# Designing a nanobody against UPF0102 protein A3Q40_01365

The target is the bacterial UPF0102 protein A3Q40_01365.

Target sequence: MGRNANTAGDGRPVGYGQVDDRVARPDTRDLGRLGEDAAASFLTAIGLDVLARNWRSRHGEIDLVAADGTTVIFVEVKTRSGTAFGTPAEAVTPAKAARLHRLAGLWLAERSGPWVPVRFDIVEVLVADGVEPRITHLPGAF

Starting nanobody, numbered sequentially along the chain: DVQLQASGGGSVQAGGSLRLSCVASQNVSSFEAIGWYRQVPGSQRERVALIYMSQPIYAGSVEGRFTISRDNAKNSIYLQMNNLKPEDSAVYYCRAYDGKIYWGQGTQVTVSS

The predicted pose of the binder on its target:
Amino acid sequence: MGRNANTAGDGRPVGYGQVDDRVARPDTRDLGRLGEDAAASFLTAIGLDVLARNWRSRHGEIDLVAADGTTVIFVEVKTRSGTAFGTPAEAVTPAKAARLHRLAGLWLAERSGPWVPVRFDIVEVLVADGVEPRITHLPGAF
Amino acid sequence: DVQLQASGGGSVQAGGSLRLSCVASQNVSSFEAIGWYRQVPGSQRERVALIYMSQPIYAGSVEGRFTISRDNAKNSIYLQMNNLKPEDSAVYYCRAYDGKIYWGQGTQVTVSS
């Protein structure tokens, strides 16, 4: 004899109804995906091991996690669509950096083993039609 | 399947120059990344310089002293190494990447003080 809770059917999070409207904006999502794909390919091509993509927790997400030997590298991907007149790349704000540092701690806590060196990188990706993506890699940027 | 033939190593006094060559069995522009790594006995191979697509990328320790270049007509890449230091002594390896990793055999660089 089992009885379901009254939360069935209304367990939707606050603001979830706006997700449908946001899904109608594919250009921003497509640009982000292109940038992350290019960044992951770049990191792999230069010899790093990509350990995770779009790692999520209830506190936020990390774009990429990679390794260079024993050093774990948490990567923020900044993607722009490029023209000769594009805006300059934005820095990671102190608030975003603090959030990423906390998320890195959560990622590490899920692992067993000793503490490892960590680093926080920015990979900027400039995407333009018909050209190879342009990569700017800023090791230890935050 | 892919063959990489590295050459140009040797002995040189500090402050000197050497030029490494790597000849590939296919067009070097077909690789997503191609370049040079080095290894000192007892250490992991470390990246020195590579061309990612069309973009040259250098390790901080060699930036400004080393120049990587590509000659598609000769299926070759080169590493011009200037102002060499004893810590540049290592076995240098040519590496290519196209979804798989290909290594050439090493060429020894020895820089004496």
């Amino acid at each position: 004899m089992g009885r379901n809770a009254n939360t069935a059917g209304d367990g939707r999070p606050v603001g979830y109804g706006q997700v449908d409207d946001r899904v109608a904006r594919p250009d921003t999502r497509d640009l982000g995906r292109l940038g992350e794909d290019a960044a992951a390919s770049f990191l792999t091509a230069i010899g790093l091991d990509v350990l995770a993509r779009n790692w999520r927790s209830r506190h936020g997400e990390i774009d990429l996690v990679a390794a260079d030997g024993t050093t774990v590298i948490f990567v923020e991907v900044k993607t722009r669509s490029g023209t000769a007149f594009g805006t300059p790349a934005e820095a990671v704000t102190p608030a975003k950096a603090a959030r990423l540092h906390r998320l890195a701690g959560l990622w590490l806590a899920e692992r067993s083993g000793p503490w490892v060196p960590v680093r926080f990188d920015i990979v900027e990706v400039l995407v333009a039609d018909g050209v190879e993506p342009r990569i700017t890699h800023l090791p230890g940027a935050f | 399947d892919v063959q990489l033939q590295a050459s140009g190593g040797g002995s040189v006094q500090a402050g000197g120059s050497l030029r490494l060559s790597c000849v590939a069995s296919q067009n070097v522009s077909s690789f997503e990344a191609i370049g040079w790594y080095r290894q000192v006995p007892g250490s992991q191979r470390e990246r020195v310089a590579l061309i990612y697509m069309s973009q040259p990328i250098y390790a901080g320790s060699v930036e400004g002293r080393f120049t990587i270049s590509r000659d598609n007509a000769k299926n070759s890449i080169y590493l011009q190494m200037n102002n060499l230091k004893p810590e540049d002594s290592a076995v240098y390896y040519c590496r290519a990447y196209d979804g798989k990793i290909y290594w050439g055999q090493g060429t020894q660089v020895t820089v004496s003080s």

All structures and binding outcomes here are computed predictions, with no affinity measurements behind them.

## Round 1: Y52->K

The mutation Y52->K, in the binder's CDR2, brings a large predicted loss and is dropped. The tyrosine rests against target F42 and A45, on a helix, and I135, on a strand. With lysine, the nanobody cannot be placed reliably. A flexible, charged chain is probably a poor substitute for a ring on this nonpolar patch.

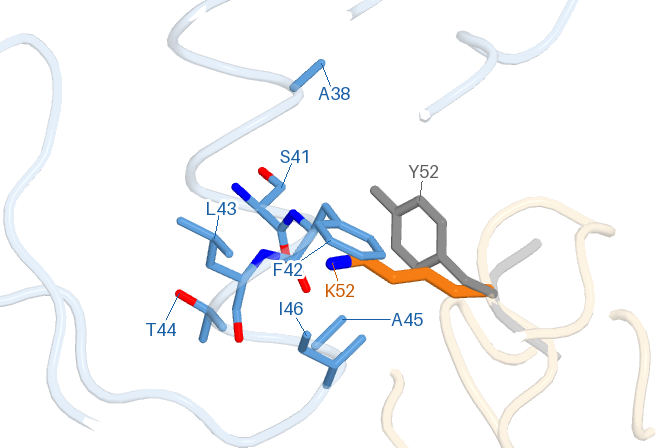
Y52->K overlaid on the earlier pose near target F42 and A45, with the old side chain gray, the new one orange and target residues blue. Throughout, dashed lines are the polar contacts of just the one model drawn; the text follows the consensus of the predictions, so the two can differ.

## Round 2: I101->T

With I101->T in CDR3, predicted affinity rises, and the variant becomes the working design. Neither side chain makes lasting contact with the target. Elsewhere, binder framework residue Q44 gains a hydrogen bond to the backbone of target D68. Any effect of the smaller, more polar threonine seems indirect, and the contacts do not show how it arises.

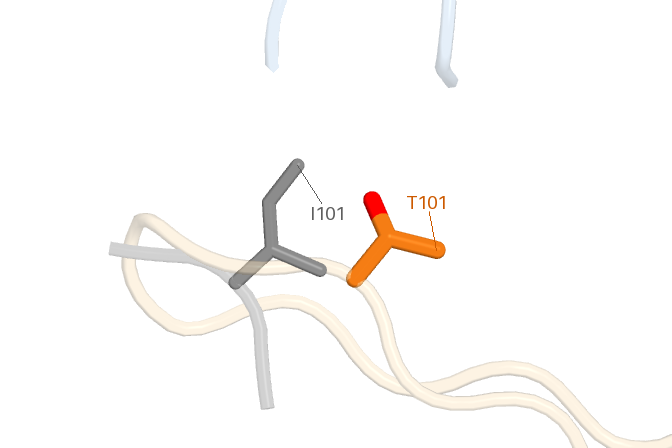
I101->T, with no target residue near enough to draw.

## Round 3: Y52->L

Y52->L comes out far behind in the prediction, so tyrosine stays. The packing against target F42, A45 and I135 gives way to an uncertain binding mode. Leucine is hydrophobic and uncharged, which suggests that the patch needs more than a greasy side chain, perhaps a broad, flat one.

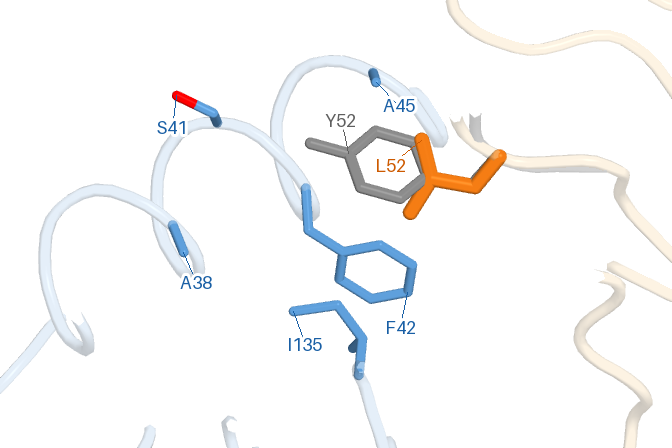
Y52->L overlaid on the earlier pose, beside target F42, A45 and I135.

## Round 4: Y52->Q

Predicted affinity falls steeply with Y52->Q, which is discarded. No dependable complex emerges. Glutamine can form hydrogen bonds, as tyrosine can, but its amide probably offers too little nonpolar surface to cover target F42, A45 and I135.

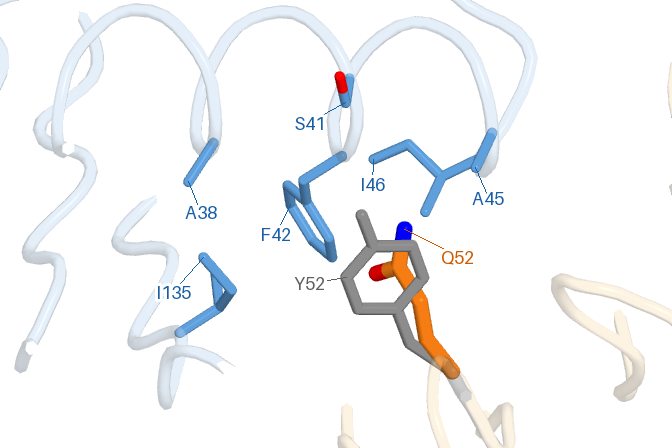
Y52->Q superimposed on the earlier pose, near target F42, A45 and I135.

## Round 5: A33->V

A33->V, in CDR1, leaves the prediction about level, and alanine is retained. Both residues touch target A45, but with valine present, binder Y52 loses its own contact with A45. The extra methyl groups seem to fit without adding anything useful.

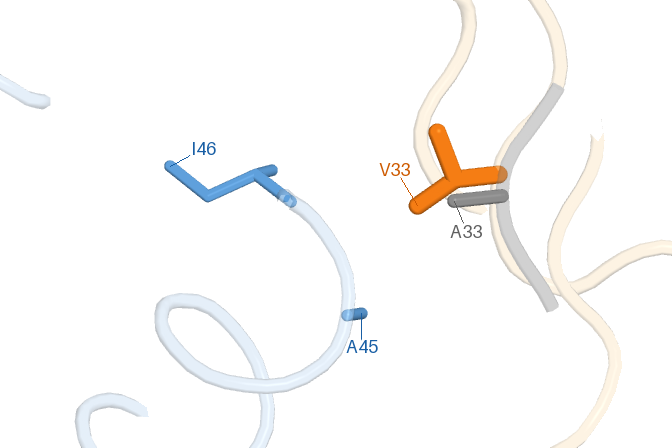
A33->V beside target A45 and I46.

## Round 6: M53->H

The CDR2 mutation M53->H makes no appreciable difference to predicted affinity and is not adopted. Methionine lies against E132, in a target loop, and histidine does the same. Histidine is mostly uncharged at neutral pH, so it may gain little from the nearby carboxylate.

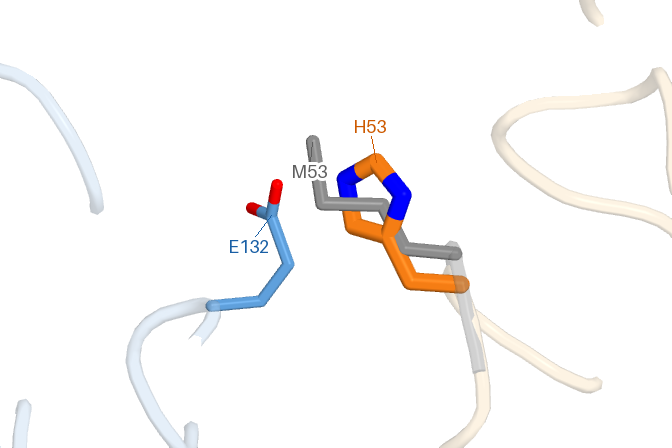
M53->H next to target E132.

## Round 7: Y52->I

Y52->I is far inferior by the score, and the working design stands. Where tyrosine spans target F42, A45 and I135, isoleucine leaves the docking unresolved. As with leucine, a shorter, branched hydrocarbon apparently cannot replace the ring.

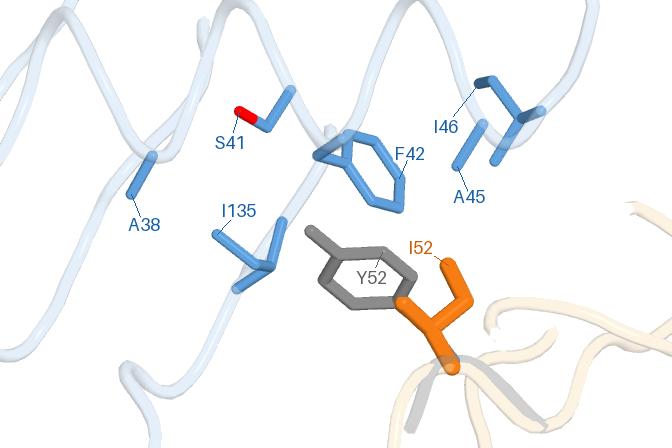
Y52->I overlaid on the earlier pose, facing target F42, A45 and I135.

## Round 8: R95->N

R95->N, in CDR3, causes a large predicted loss and is set aside. The arginine hydrogen-bonds to the backbone of target A45 and leans on I46, at the end of the helix. The asparagine variant has no trustworthy pose. Helix ends often expose carbonyl oxygens that suit a long, positively charged donor, and asparagine is probably too short for that role.

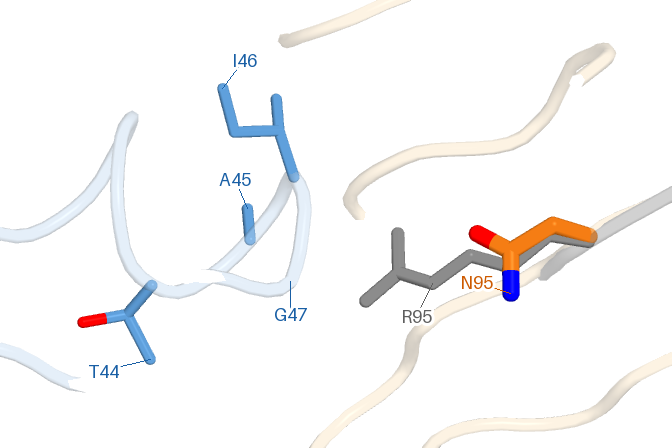
R95->N superimposed on the earlier pose, near target A45, I46 and G47.

## Round 9: M53->K

M53->K comes out ahead in the prediction and joins T101 in the working design. Lysine keeps methionine's packing against target E132 and adds a salt bridge to it. Since histidine keeps only the packing and changes little, the full positive charge is the likely source of the gain.

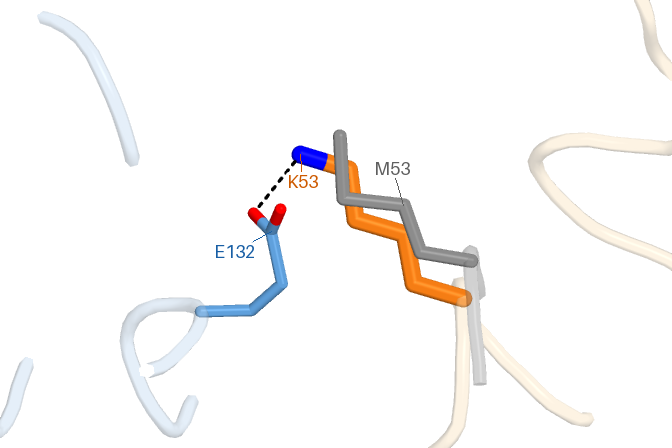
M53->K alongside target E132.

## Round 10: Y52->F

Predicted affinity holds roughly steady with Y52->F, and the working design keeps tyrosine. Phenylalanine preserves the contacts with target F42, A45 and I135 and also touches S41, while binder E32 gains a hydrogen bond to S41. These additions bring no clear advantage. Still, the comparison is informative: the hydroxyl appears dispensable as long as the aromatic ring remains.

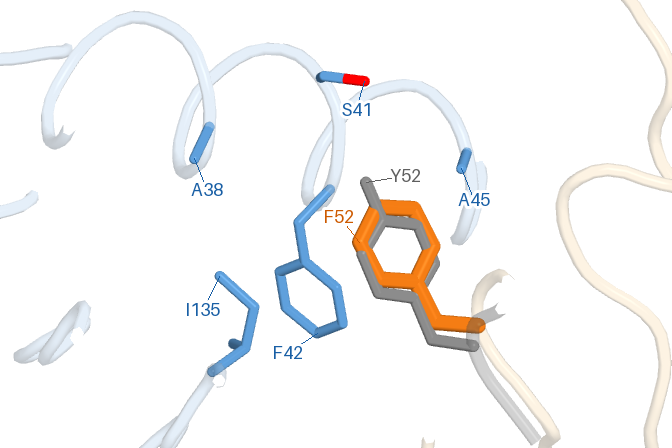
Y52->F among target S41, F42, A45 and I135.

## Round 11: Y52->S

With Y52->S, the design falls far behind in the prediction, and the mutation is rejected. Serine keeps a hydroxyl but removes the ring that covers target F42, A45 and I135, and no convincing binding mode remains. This complements the phenylalanine result and again points to the ring.

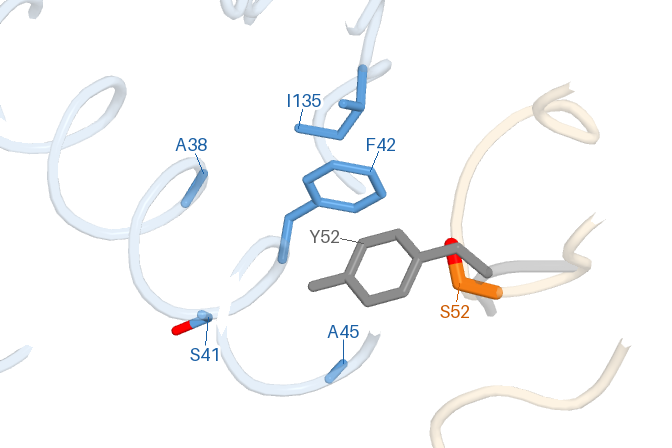
Y52->S overlaid on the earlier pose, opposite target F42, A45 and I135.

## Round 12: Q55->I

Q55->I, in CDR2, sharply lowers predicted affinity and is not kept. Glutamine lies along target strand residues R134 and I135 and hydrogen-bonds to the I135 backbone. Isoleucine, whose side chain cannot form that bond, makes no persistent target contact.

Binder Y52 also loses touch with I135, and binder Q44 loses its bond to target D68. A new contact between binder Y97 and target T44 does not compensate. Q55 probably helps hold CDR2 against the strand.

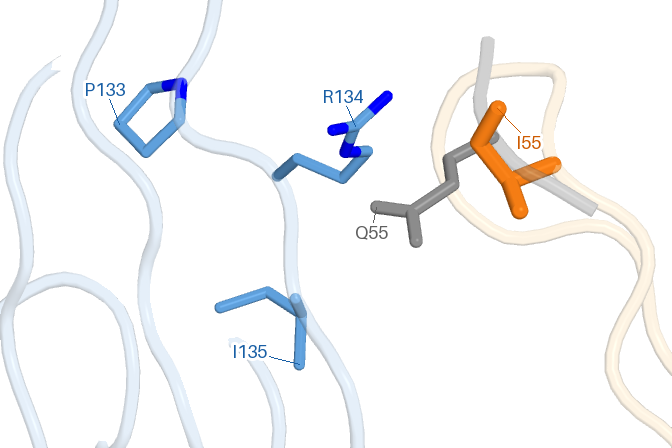
Q55->I near target P133, R134 and I135.

## Round 13: Q55->D

Q55->D is inferior by the score, though less severely than isoleucine, and glutamine stays. Aspartate forms a salt bridge with target R134 but gives up the packing and the bond to the I135 backbone. The contacts from binder Y52 to I135 and binder Q44 to D68 vanish again. Binder R47 trades its hydrogen bond with target H137 for one to the I46 backbone and a salt bridge with D68.

Charge pairing thus does not guarantee a predicted gain. The shorter, charged side chain seems unable to reproduce glutamine's fit along the strand.

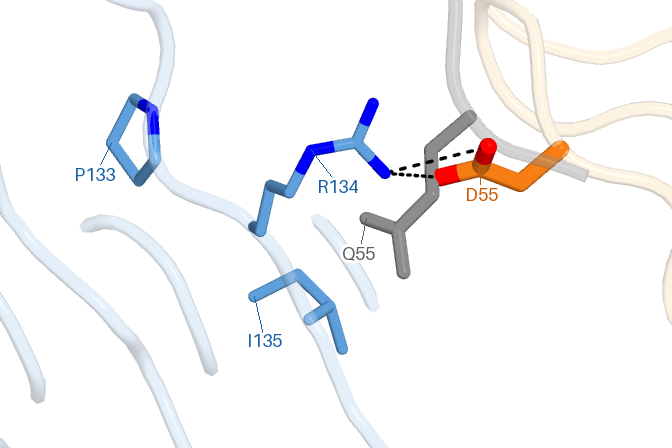
Q55->D beside target R134 and I135.

## Round 14: A33->I

A predicted loss follows A33->I, so alanine remains. Isoleucine reaches target I46 as well as A45, but binder L50 loses its contact with I46 and binder Y52 loses its contact with A45. Valine also costs the Y52 contact without a penalty, so the further bulk, crowding out L50, may be what tips the balance.

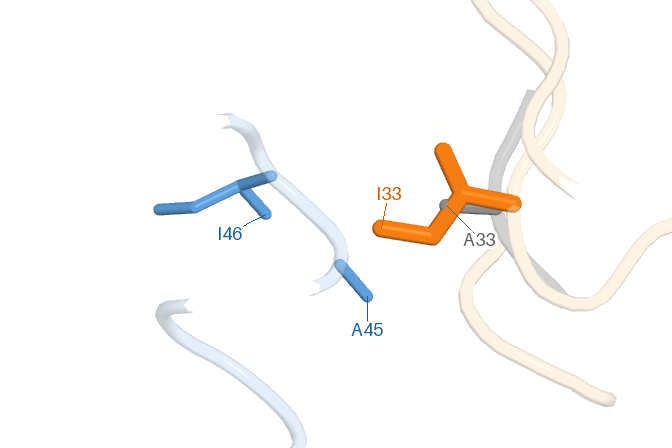
A33->I against target A45 and I46.

## Round 15: Y97->N

Predicted affinity drops with Y97->N in CDR3, and the working design is unchanged. Asparagine still touches target A45, as tyrosine does, but binder Q44 loses its bond to the target D68 backbone. A small polar amide may cover the alanine less well than a ring, although the contacts leave the cause uncertain.

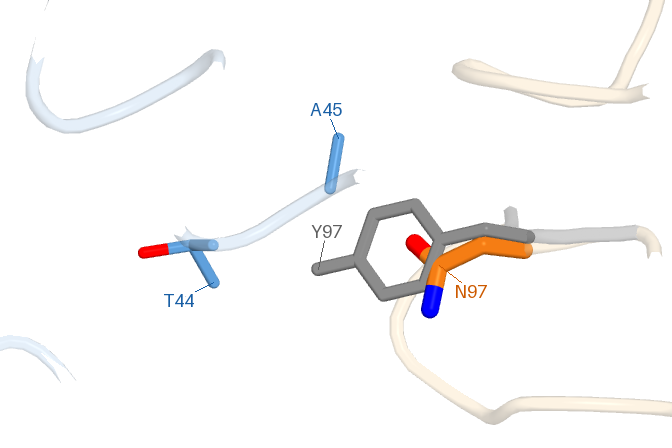
Y97->N near target T44 and A45.

## Round 16: R95->L

R95->L comes out far behind in the prediction and is abandoned. Leucine could in principle pack against target I46, but its side chain cannot hydrogen-bond to the A45 backbone, and the complex cannot be modelled with confidence. Together with asparagine, this suggests that the position needs arginine's combination of reach and polarity.

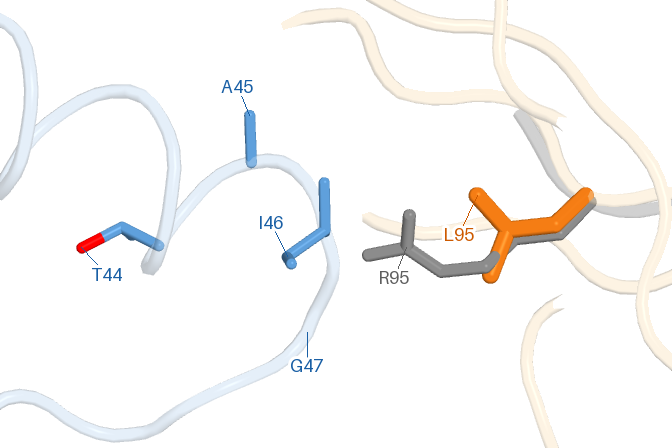
R95->L overlaid on the earlier pose, by target A45, I46 and G47.

## Round 17: L50->P

L50->P, in CDR2, is superior by the score and enters the working design. Proline packs against target I46, just as leucine does, so the contacts do not explain the gain. Its compact ring might fit more snugly or restrain the backbone leading to Y52.

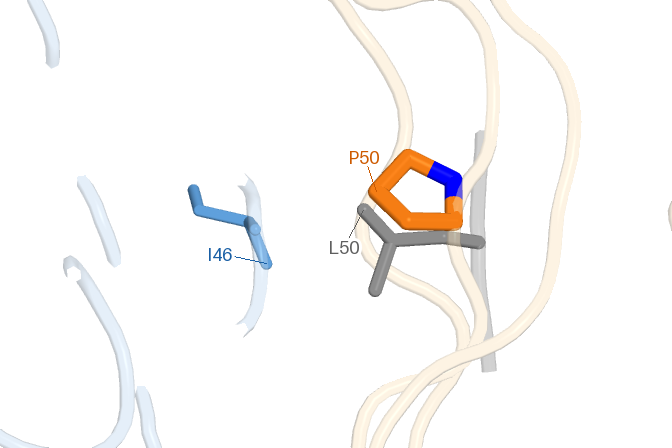
L50->P next to target I46.

## The resulting design

The best design carries I101->T, M53->K and L50->P. It is far ahead of the starting nanobody in the prediction, and its interface is modelled with confidence.

Final sequence: DVQLQASGGGSVQAGGSLRLSCVASQNVSSFEAIGWYRQVPGSQRERVAPIYKSQPIYAGSVEGRFTISRDNAKNSIYLQMNNLKPEDSAVYYCRAYDGKTYWGQGTQVTVSS

In this model, binder K53 rests against target E132 and binder S54 hydrogen-bonds to it. The salt bridge from round 9 is not seen, so that pairing deserves some caution.

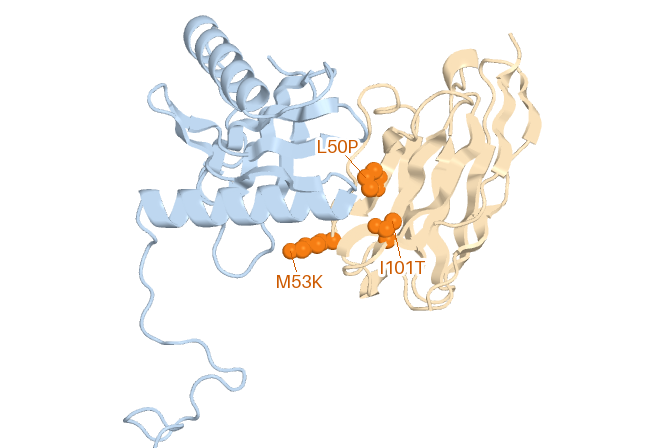
The final complex, with the target pale blue, the binder pale orange and the side chains that differ from the start as orange spheres.

## What this target wants from a binder

The predictions favor nonpolar cover over target F42, A45, I46 and I135, held in place by hydrogen bonds to the target backbone. Three binder positions matter most among those tested. Position 52 needs an aromatic ring, either tyrosine or phenylalanine. Position 95 favors arginine, reaching the A45 backbone, and position 55 favors glutamine, bonding to the I135 backbone.

Around these, the predictions prefer lysine at 53 beside target E132, proline at 50 against I46, tyrosine at 97 and a small residue at 33. Threonine at 101 is favored without touching the target. Binder Y37, Q44 and R47 add hydrogen bonds to target I46, D68 and H137 respectively, while binder E32 and I57 pack on the helix, but none of these is tested by mutation.

The changes to avoid, by these predictions, are removing the ring at 52 or 97, shortening R95, crowding position 33, and trading Q55's backbone bond for a hydrophobic side chain or a salt bridge.